# Substitutions in a nanobody directed at a BrnT family toxin

The nanobody covers a surface of a bacterial BrnT family toxin made up of several strands, their adjoining loops and part of a C-terminal helix. Aromatic and aliphatic side chains lie here beside charged groups and accessible backbone.

Target sequence: MQVEFDPAKDVRNIARHGVSWHSAAQFDWSSALEREDDRYDYGHRRFVALGLIAERVHVLVFTPGSHDGAVRVISLRRAEPHEARFYLGQI

Starting nanobody sequence: QVQLQESGGGLVQAGGSLRLSCAASGRTDSINPMGWFRQAPGKEREFVTAIRFVPDVANYADSVKGRFTISRDNAKNTAYLQMNSLKPEDTAVYYCAGGGAFRRYREEDFDYWGQGTQVTVSS

The two are predicted to dock like this:
Amino acid sequence: MQVEFDPAKDVRNIARHGVSWHSAAQFDWSSALEREDDRYDYGHRRFVALGLIAERVHVLVFTPGSHDGAVRVISLRRAEPHEARFYLGQI
Amino acid sequence: QVQLQESGGGLVQAGGSLRLSCAASGRTDSINPMGWFRQAPGKEREFVTAIRFVPDVANYADSVKGRFTISRDNAKNTAYLQMNSLKPEDTAVYYCAGGGAFRRYREEDFDYWGQGTQVTVSS
């Protein structure tokens, strides 16, 4: 799976949250919970997924990348406790 | 309004292959996800497989892993299910499903459904 993102935003996210957006390549889609986020006109299709990276629940906000099948990261962070509980309750 | 139409069902010998298609109409963008459920007589409808258009990733029920392959053609808004090494227990009506909520591919998680196509696997 190919992952795209703004390198400057990735550097800021690592400094703030300790999560590299490169780790989106390790996101476990087989057990992920996903929805399209169409609550606003973002000018593009936007999706939110809850899923595992290295056994920890993360929140990935993404859009289609520059080519078929690619993922462009808008946001990636570890899930808050309530989000992790929601994820576990859906399995 | 969105319509899903299955095709490709039929009668096949055990060990044989079939390819199902599901064409979506009534919207211009790719439906995410698209997938298949099946229902054998006297049983509840069960998940078979689904595929996302972004990322291009598929999930499979354990009972079909390694034998079935889902693929998609976004330009045609169509999903395909290649079924190999078919067994009599694969006999069922196969339903295309698409769209849906933030859940784990349960029947209630999908917004759109086809009419079903019969697959019969004889021994």

Residues are numbered sequentially along each chain, without an antibody numbering scheme. All structures and effects on binding are computed by predicting and scoring the complex, and none is measured.

In the starting design, CDR1 meets target E34, R45 and F47. CDR2 lies against target M1, W29, F47, F62, P64 and V71 and makes polar contacts with W29, S30 and E34. CDR3 reaches target S31, L33, E34 and the region around Q90. Each mutant is built on and compared with the reference, meaning the best design so far.

## G100P and A101M

With G100P and A101M in CDR3, predicted binding is reduced. Binder G100 has no stable target contact and A101 only grazes target E34, so lost contacts do not explain the result. The mutant cannot be placed reliably on the toxin, and the starting design remains the reference.

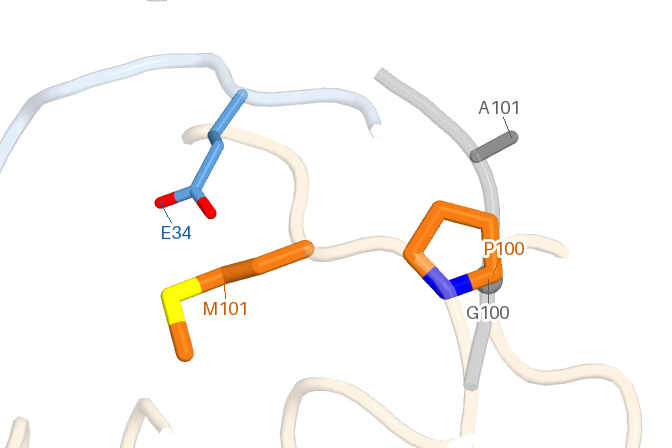
G100P and A101M near target E34, with the mutant laid onto the reference pose, old side chains in gray, new ones in orange and target residues in blue. Here and below, any dashes link polar atoms that lie close in one sampled model; the text counts only contacts that most of the models share.

## R52Y and R106L

The R52Y and R106L mutant is expected to be a weaker binder. In CDR2, R52 rests against target W29, hydrogen bonds to its backbone and forms a salt bridge with target E34, whereas CDR3 R106 merely brushes target Q90. The mutant's placement is uncertain. Loss of the charge pair is a plausible cause, although the substitutions are not separated.

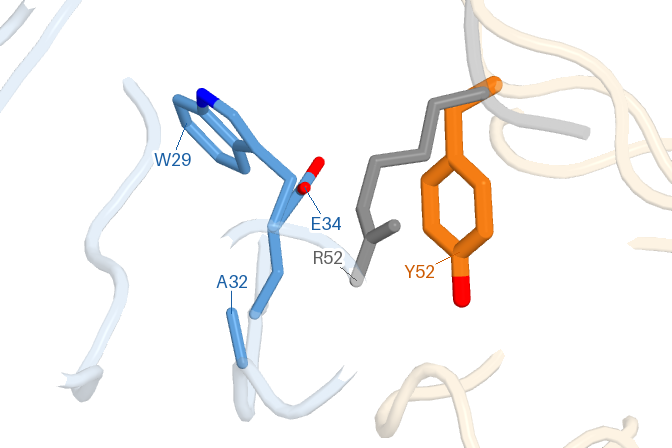
R52Y with target W29, A32 and E34.

## N32T and F102L

N32T and F102L leave predicted binding essentially unchanged. In CDR1, threonine keeps the asparagine's contact with target F47 but loses its hydrogen bond to target E34. In CDR3, leucine exchanges the phenylalanine's packing against target L33 and E34 for a hydrogen bond between its own backbone and that of E34. These changes may offset each other, and neither is retained.

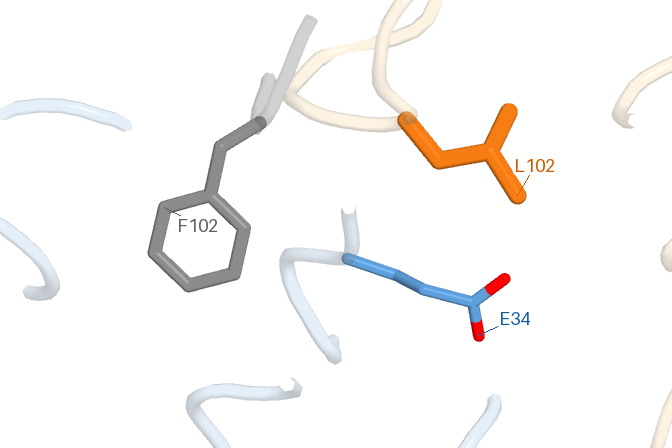
F102L beside target E34, with the reference laid onto the mutant pose.

## R27H, R52L, F102I and R106I

The modelled interface deteriorates with R27H, R52L, F102I and R106I. Binder H27 removes a positive charge from beside target R45, but like I102 and I106 it makes no lasting contact. Binder L52 only skims target W29 and E34, and the salt bridge from binder D29 to target R45 also disappears. The lost contacts probably outweigh any relief of repulsion, and the reference stands.

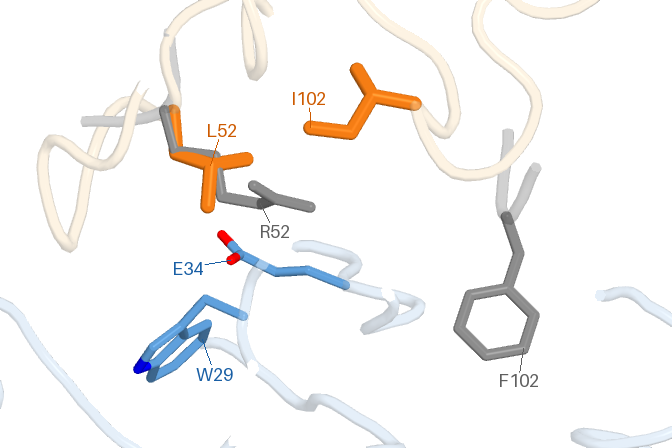
R52L and F102I near target W29 and E34, with the reference laid onto the mutant pose.

## D29V and F102I

Predicted affinity rises with D29V and F102I, and this mutant becomes the reference. Binder V29 still lies against target R45, without the salt bridge. Binder I102 gives up target L33 but packs against E34 and hydrogen bonds to it, backbone to backbone. Elsewhere, binder R52 and R104 gain hydrogen bonds to the backbones of target A32 and G89, respectively, while binder V54 loses contact with target F47 and F62. Isoleucine favors an extended backbone, which may suit pairing with a target strand, but neither substitution can be credited alone.

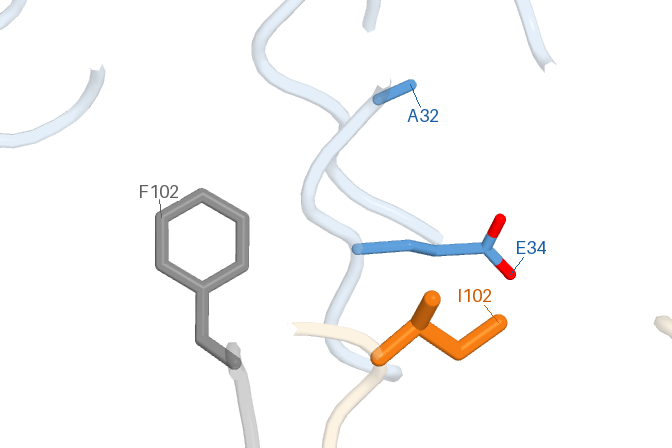
F102I near target A32 and E34, with the previous reference laid onto the mutant pose.

## I102G

I102G sharply reduces predicted binding and is discarded. The isoleucine engages target E34 through both backbone and side chain, while the glycine mutant has no dependable pose. Glycine could in principle make the same hydrogen bond, so the side chain probably contributes packing, conformational restraint or both.

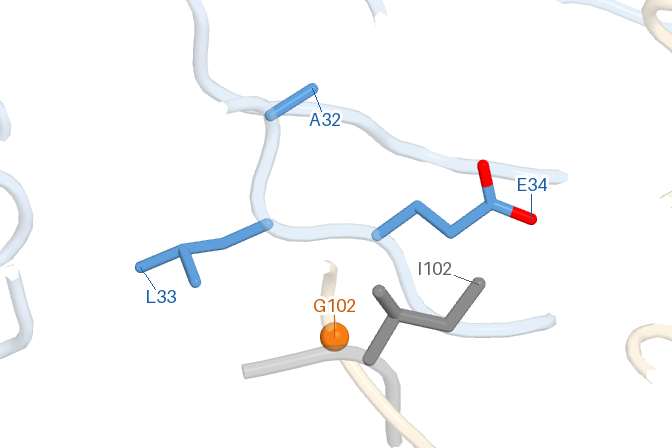
I102G with target A32, L33 and E34.

## P55V

With P55V in CDR2, the modelled interface improves, and the substitution is carried forward. Valine keeps the proline's contacts with target M1 and W29, though not V71. Its neighbor V54 regains target F47 and F62, and binder R52 now rests against target A32. Removing the proline ring may let the loop settle more closely onto this hydrophobic patch while keeping a compact nonpolar side chain there.

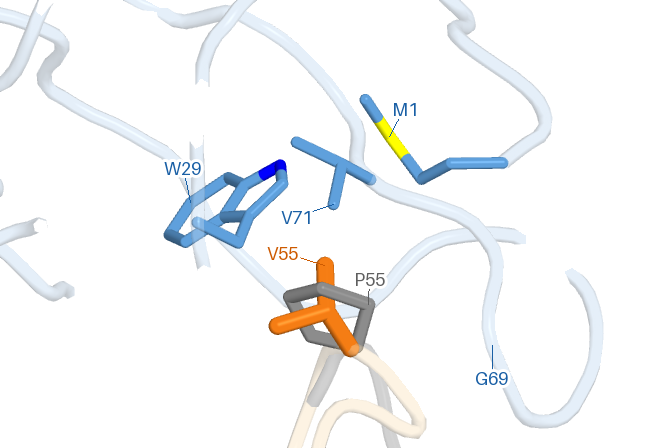
P55V with target M1, W29, G69 and V71.

## R52N

Predicted affinity falls steeply with R52N, so arginine stays. In the reference, R52 packs against target W29 and A32, hydrogen bonds to both backbones and pairs with target E34. No reliable pose emerges for the mutant. Asparagine can donate hydrogen bonds, but presumably lacks the reach and charge to link these groups.

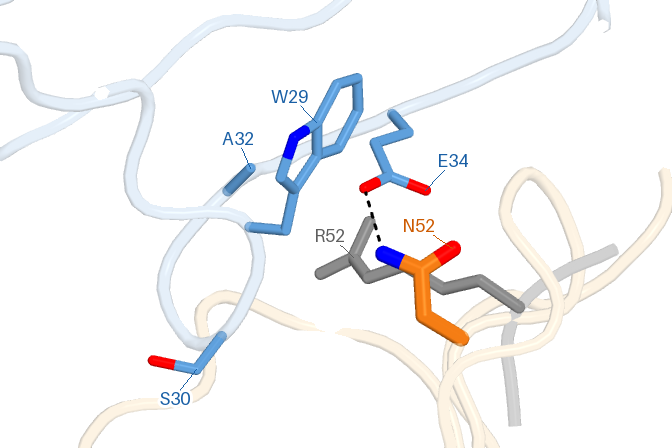
R52N with target W29, S30, A32 and E34.

## I102L and R106I

The I102L and R106I mutant is far inferior by the score and is set aside. Binder L102 loses the backbone bond to target E34 and only lightly touches that stretch, while I106 loses the arginine's marginal contact with target Q90. CDR2 also loses contacts with target A32, P64 and G69. Leucine made the backbone bond in the N32T and F102L mutant, so the cause may lie in the surrounding sequence or in R106I.

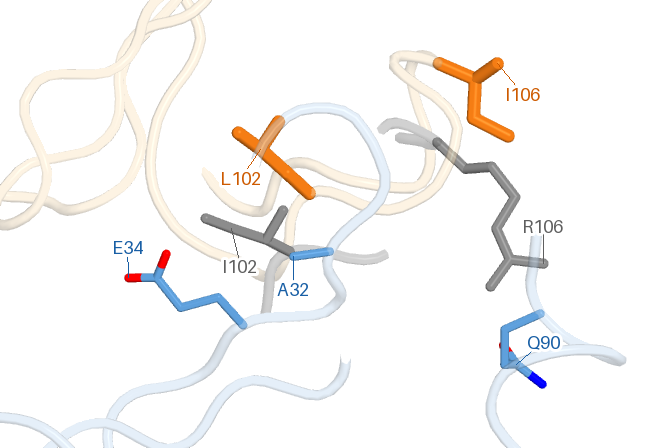
I102L and R106I with target A32, E34 and Q90.

## V55F and N59Q

V55F and N59Q greatly reduce predicted binding, and neither is kept. Binder V55 sits against target M1 and W29, and binder N59 hydrogen bonds to the backbone of target S30. Both replacements are larger and might crowd the patch or displace the bond, but the mutant's pose is too uncertain to tell.

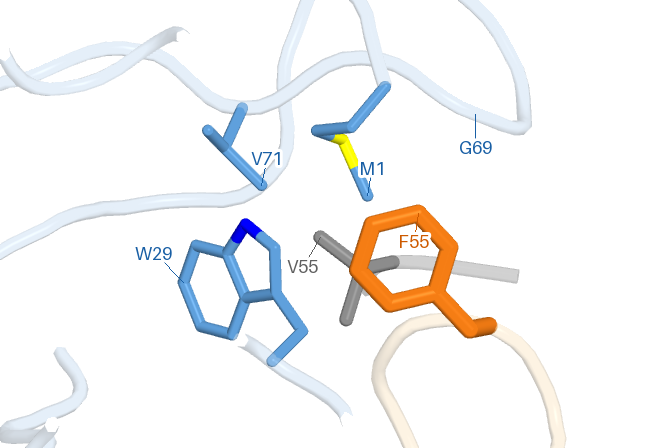
V55F with target M1, W29, G69 and V71.

## R52Y, N59L, A101S and I102W

Combining R52Y, N59L, A101S and I102W is expected to give a much weaker binder. The substitutions remove the side chains that bond to target W29, S30, A32 and E34, and put a bulky ring where isoleucine meets E34. Binder A101 has only glancing contact with target E34 and R35. The mutant has no trustworthy pose, the loss cannot be apportioned, and the reference is retained.

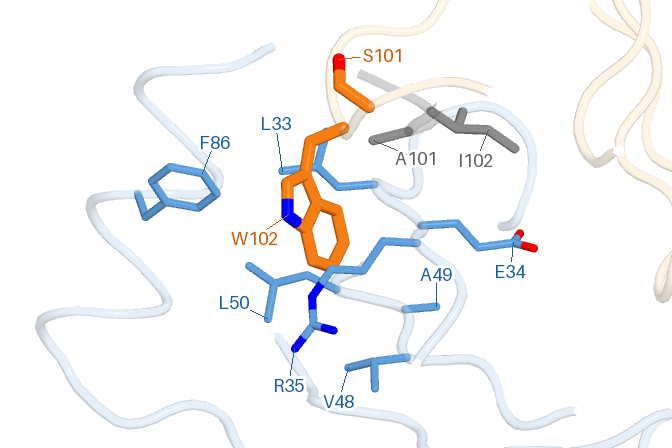
A101S and I102W near target L33, E34, R35, L50 and F86, with the mutant laid onto the reference pose.

## V29D and R52K

With V29D and R52K, predicted affinity falls markedly, and the pair is dropped. The mutant has no well-defined placement. Aspartate restores the starting residue opposite target R45, where it was compatible with a defined pose, making R52K the likelier cause. Lysine keeps the charge that pairs with target E34 but lacks the flat guanidinium group, which can donate hydrogen bonds in several directions.

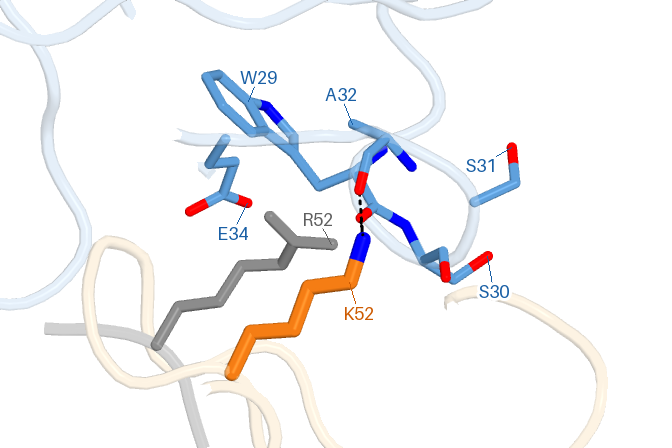
R52K with target W29, S30, S31, A32 and E34.

## N32R and V54I

The modelled interface deteriorates severely with N32R and V54I, leaving the reference as it is. Binder R32 loses the asparagine's hydrogen bond to target E34 and its contact with F47, and binder V29 and F53 part from target R45. Binder I54 keeps the valine's packing against target F47, F62 and P64 but not its backbone bond to G69. A long, positive side chain at position 32 may fit poorly near target R45, although its effect is not isolated.

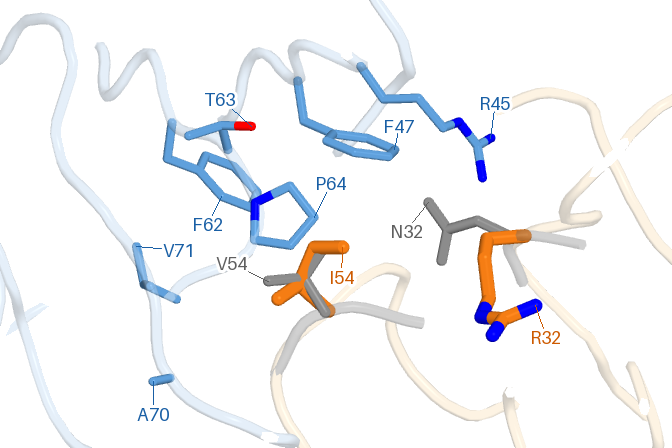
N32R and V54I near target R45, F47, F62 and P64.

## R104W

R104W strongly reduces predicted binding and is not adopted. In the reference, this CDR3 arginine hydrogen bonds to the backbones of target G89 and Q90 and lies against Q90. Tryptophan instead grazes target W29 and A32. Binder I102 gains contact with target L33, but contacts from binder N32, F53 and V54 are lost, suggesting that the large ring shifts the wider interface.

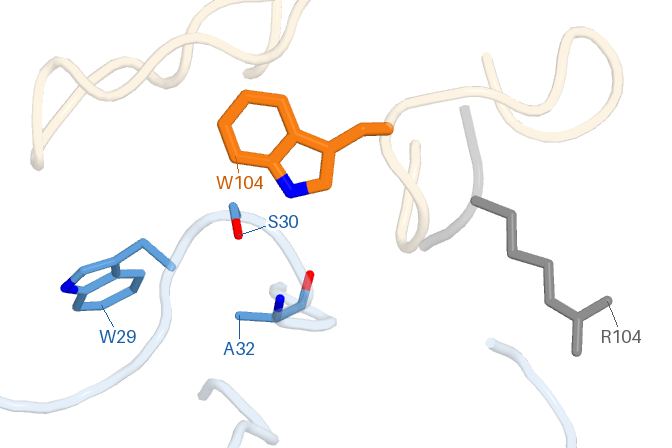
R104W near target W29, S30 and A32, with the reference laid onto the mutant pose.

## V54I, G100P, A101M and R104G

With V54I, G100P, A101M and R104G, predicted binding is improved, and all four enter the reference. Binder I54 packs against target F47 and F62, giving up P64 and G69, and M101 packs against target R35, which alanine hardly reached. Neither P100 nor G104 holds a target contact, so the arginine's bonds to G89 and Q90 are dispensable here. Binder V55 and N59 gain packing with target F62 and S30, while CDR1 loses contacts with target R45 and binder D56 approaches the like-charged target D68.

Three of these substitutions appear earlier in inferior mutants. Glycine at 104 may give CDR3 the freedom to accommodate P100 and M101, but only the combination is shown to help.

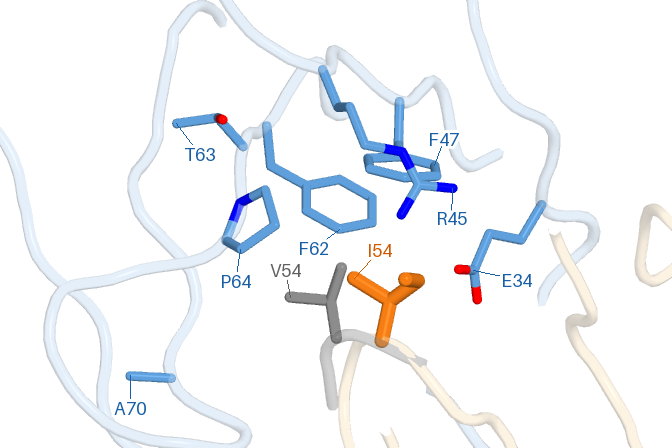
V54I near target E34, R45, F47, F62 and P64.

## Y105T

The Y105T mutant is far inferior by the score, and tyrosine is kept. In CDR3, Y105 makes only faint contact with target S30, yet the mutant cannot be positioned with confidence. The contacts do not explain this, though the ring may support the loop's shape.

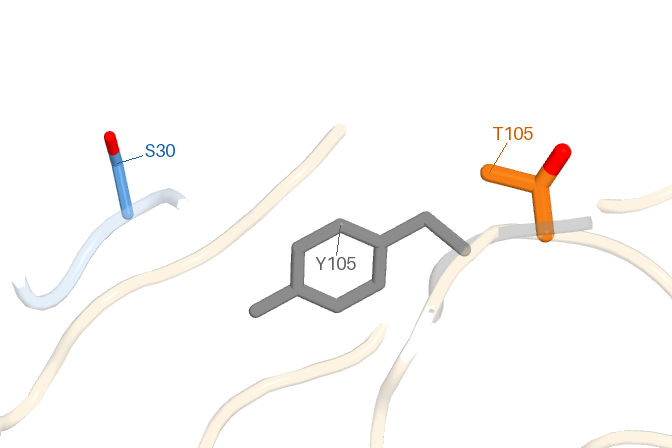
Y105T with target S30.

## V55D and I102Y

V55D and I102Y cause a large fall in predicted affinity, and the reference stands. Binder V55 lies among target M1, W29, F62 and V71, and binder I102 lies against target E34. The mutant's pose is unresolved. Burying a carboxylate in this nonpolar patch is probably costly, and tyrosine may disturb the backbone pairing with E34, but the effects are not separated.

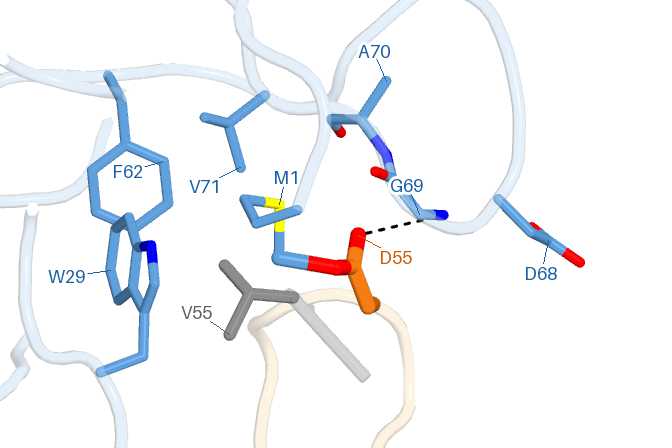
V55D near target M1, W29, F62, D68 and V71.

## The design with D29V, V54I, P55V, G100P, A101M, F102I and R104G

The best design overall carries these seven substitutions. It is far superior to the starting nanobody by the score, and its interface is predicted with confidence. Its model also shows a hydrogen bond from binder S30 to target R45 and a salt bridge from framework R72 to target D68.

Final nanobody sequence: QVQLQESGGGLVQAGGSLRLSCAASGRTVSINPMGWFRQAPGKEREFVTAIRFIVDVANYADSVKGRFTISRDNAKNTAYLQMNSLKPEDTAVYYCAGGPMIRGYREEDFDYWGQGTQVTVSS

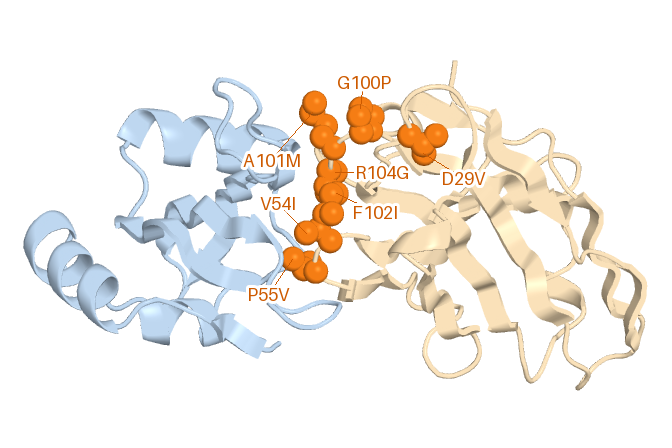
The whole final complex, with the target in pale blue, the binder in pale orange and side chains that differ from the start as orange spheres.

## What the predictions favor against this target

The predictions favor an interface carried by CDR2 and a short stretch of CDR3. Binder position 52 calls for arginine, which links target W29, A32 and E34. Every mutant that replaces it is inferior, including the one with lysine. Nearby, compact branched side chains suit the hydrophobic patch: valine or isoleucine at 54 against target F47 and F62, and valine at 55 against target M1, W29, F62 and V71. Asparagines at binder 32 and 59 supply hydrogen bonds to target E34 and S30, although threonine at 32 is tolerated in one pair.

In CDR3, the predictions favor isoleucine at 102, with its backbone paired to target E34, and tyrosine at 105 despite its slight contact. Methionine at 101 is supported only alongside I54, P100 and G104.

The clearest substitutions to avoid are R52N, I102G, R104W and Y105T, each of which greatly lowers predicted binding alone. Aromatic or acidic residues at 55, large rings at 102, arginine at 32 and aliphatic residues at 106 are also disfavored, though only on the evidence of combined substitutions.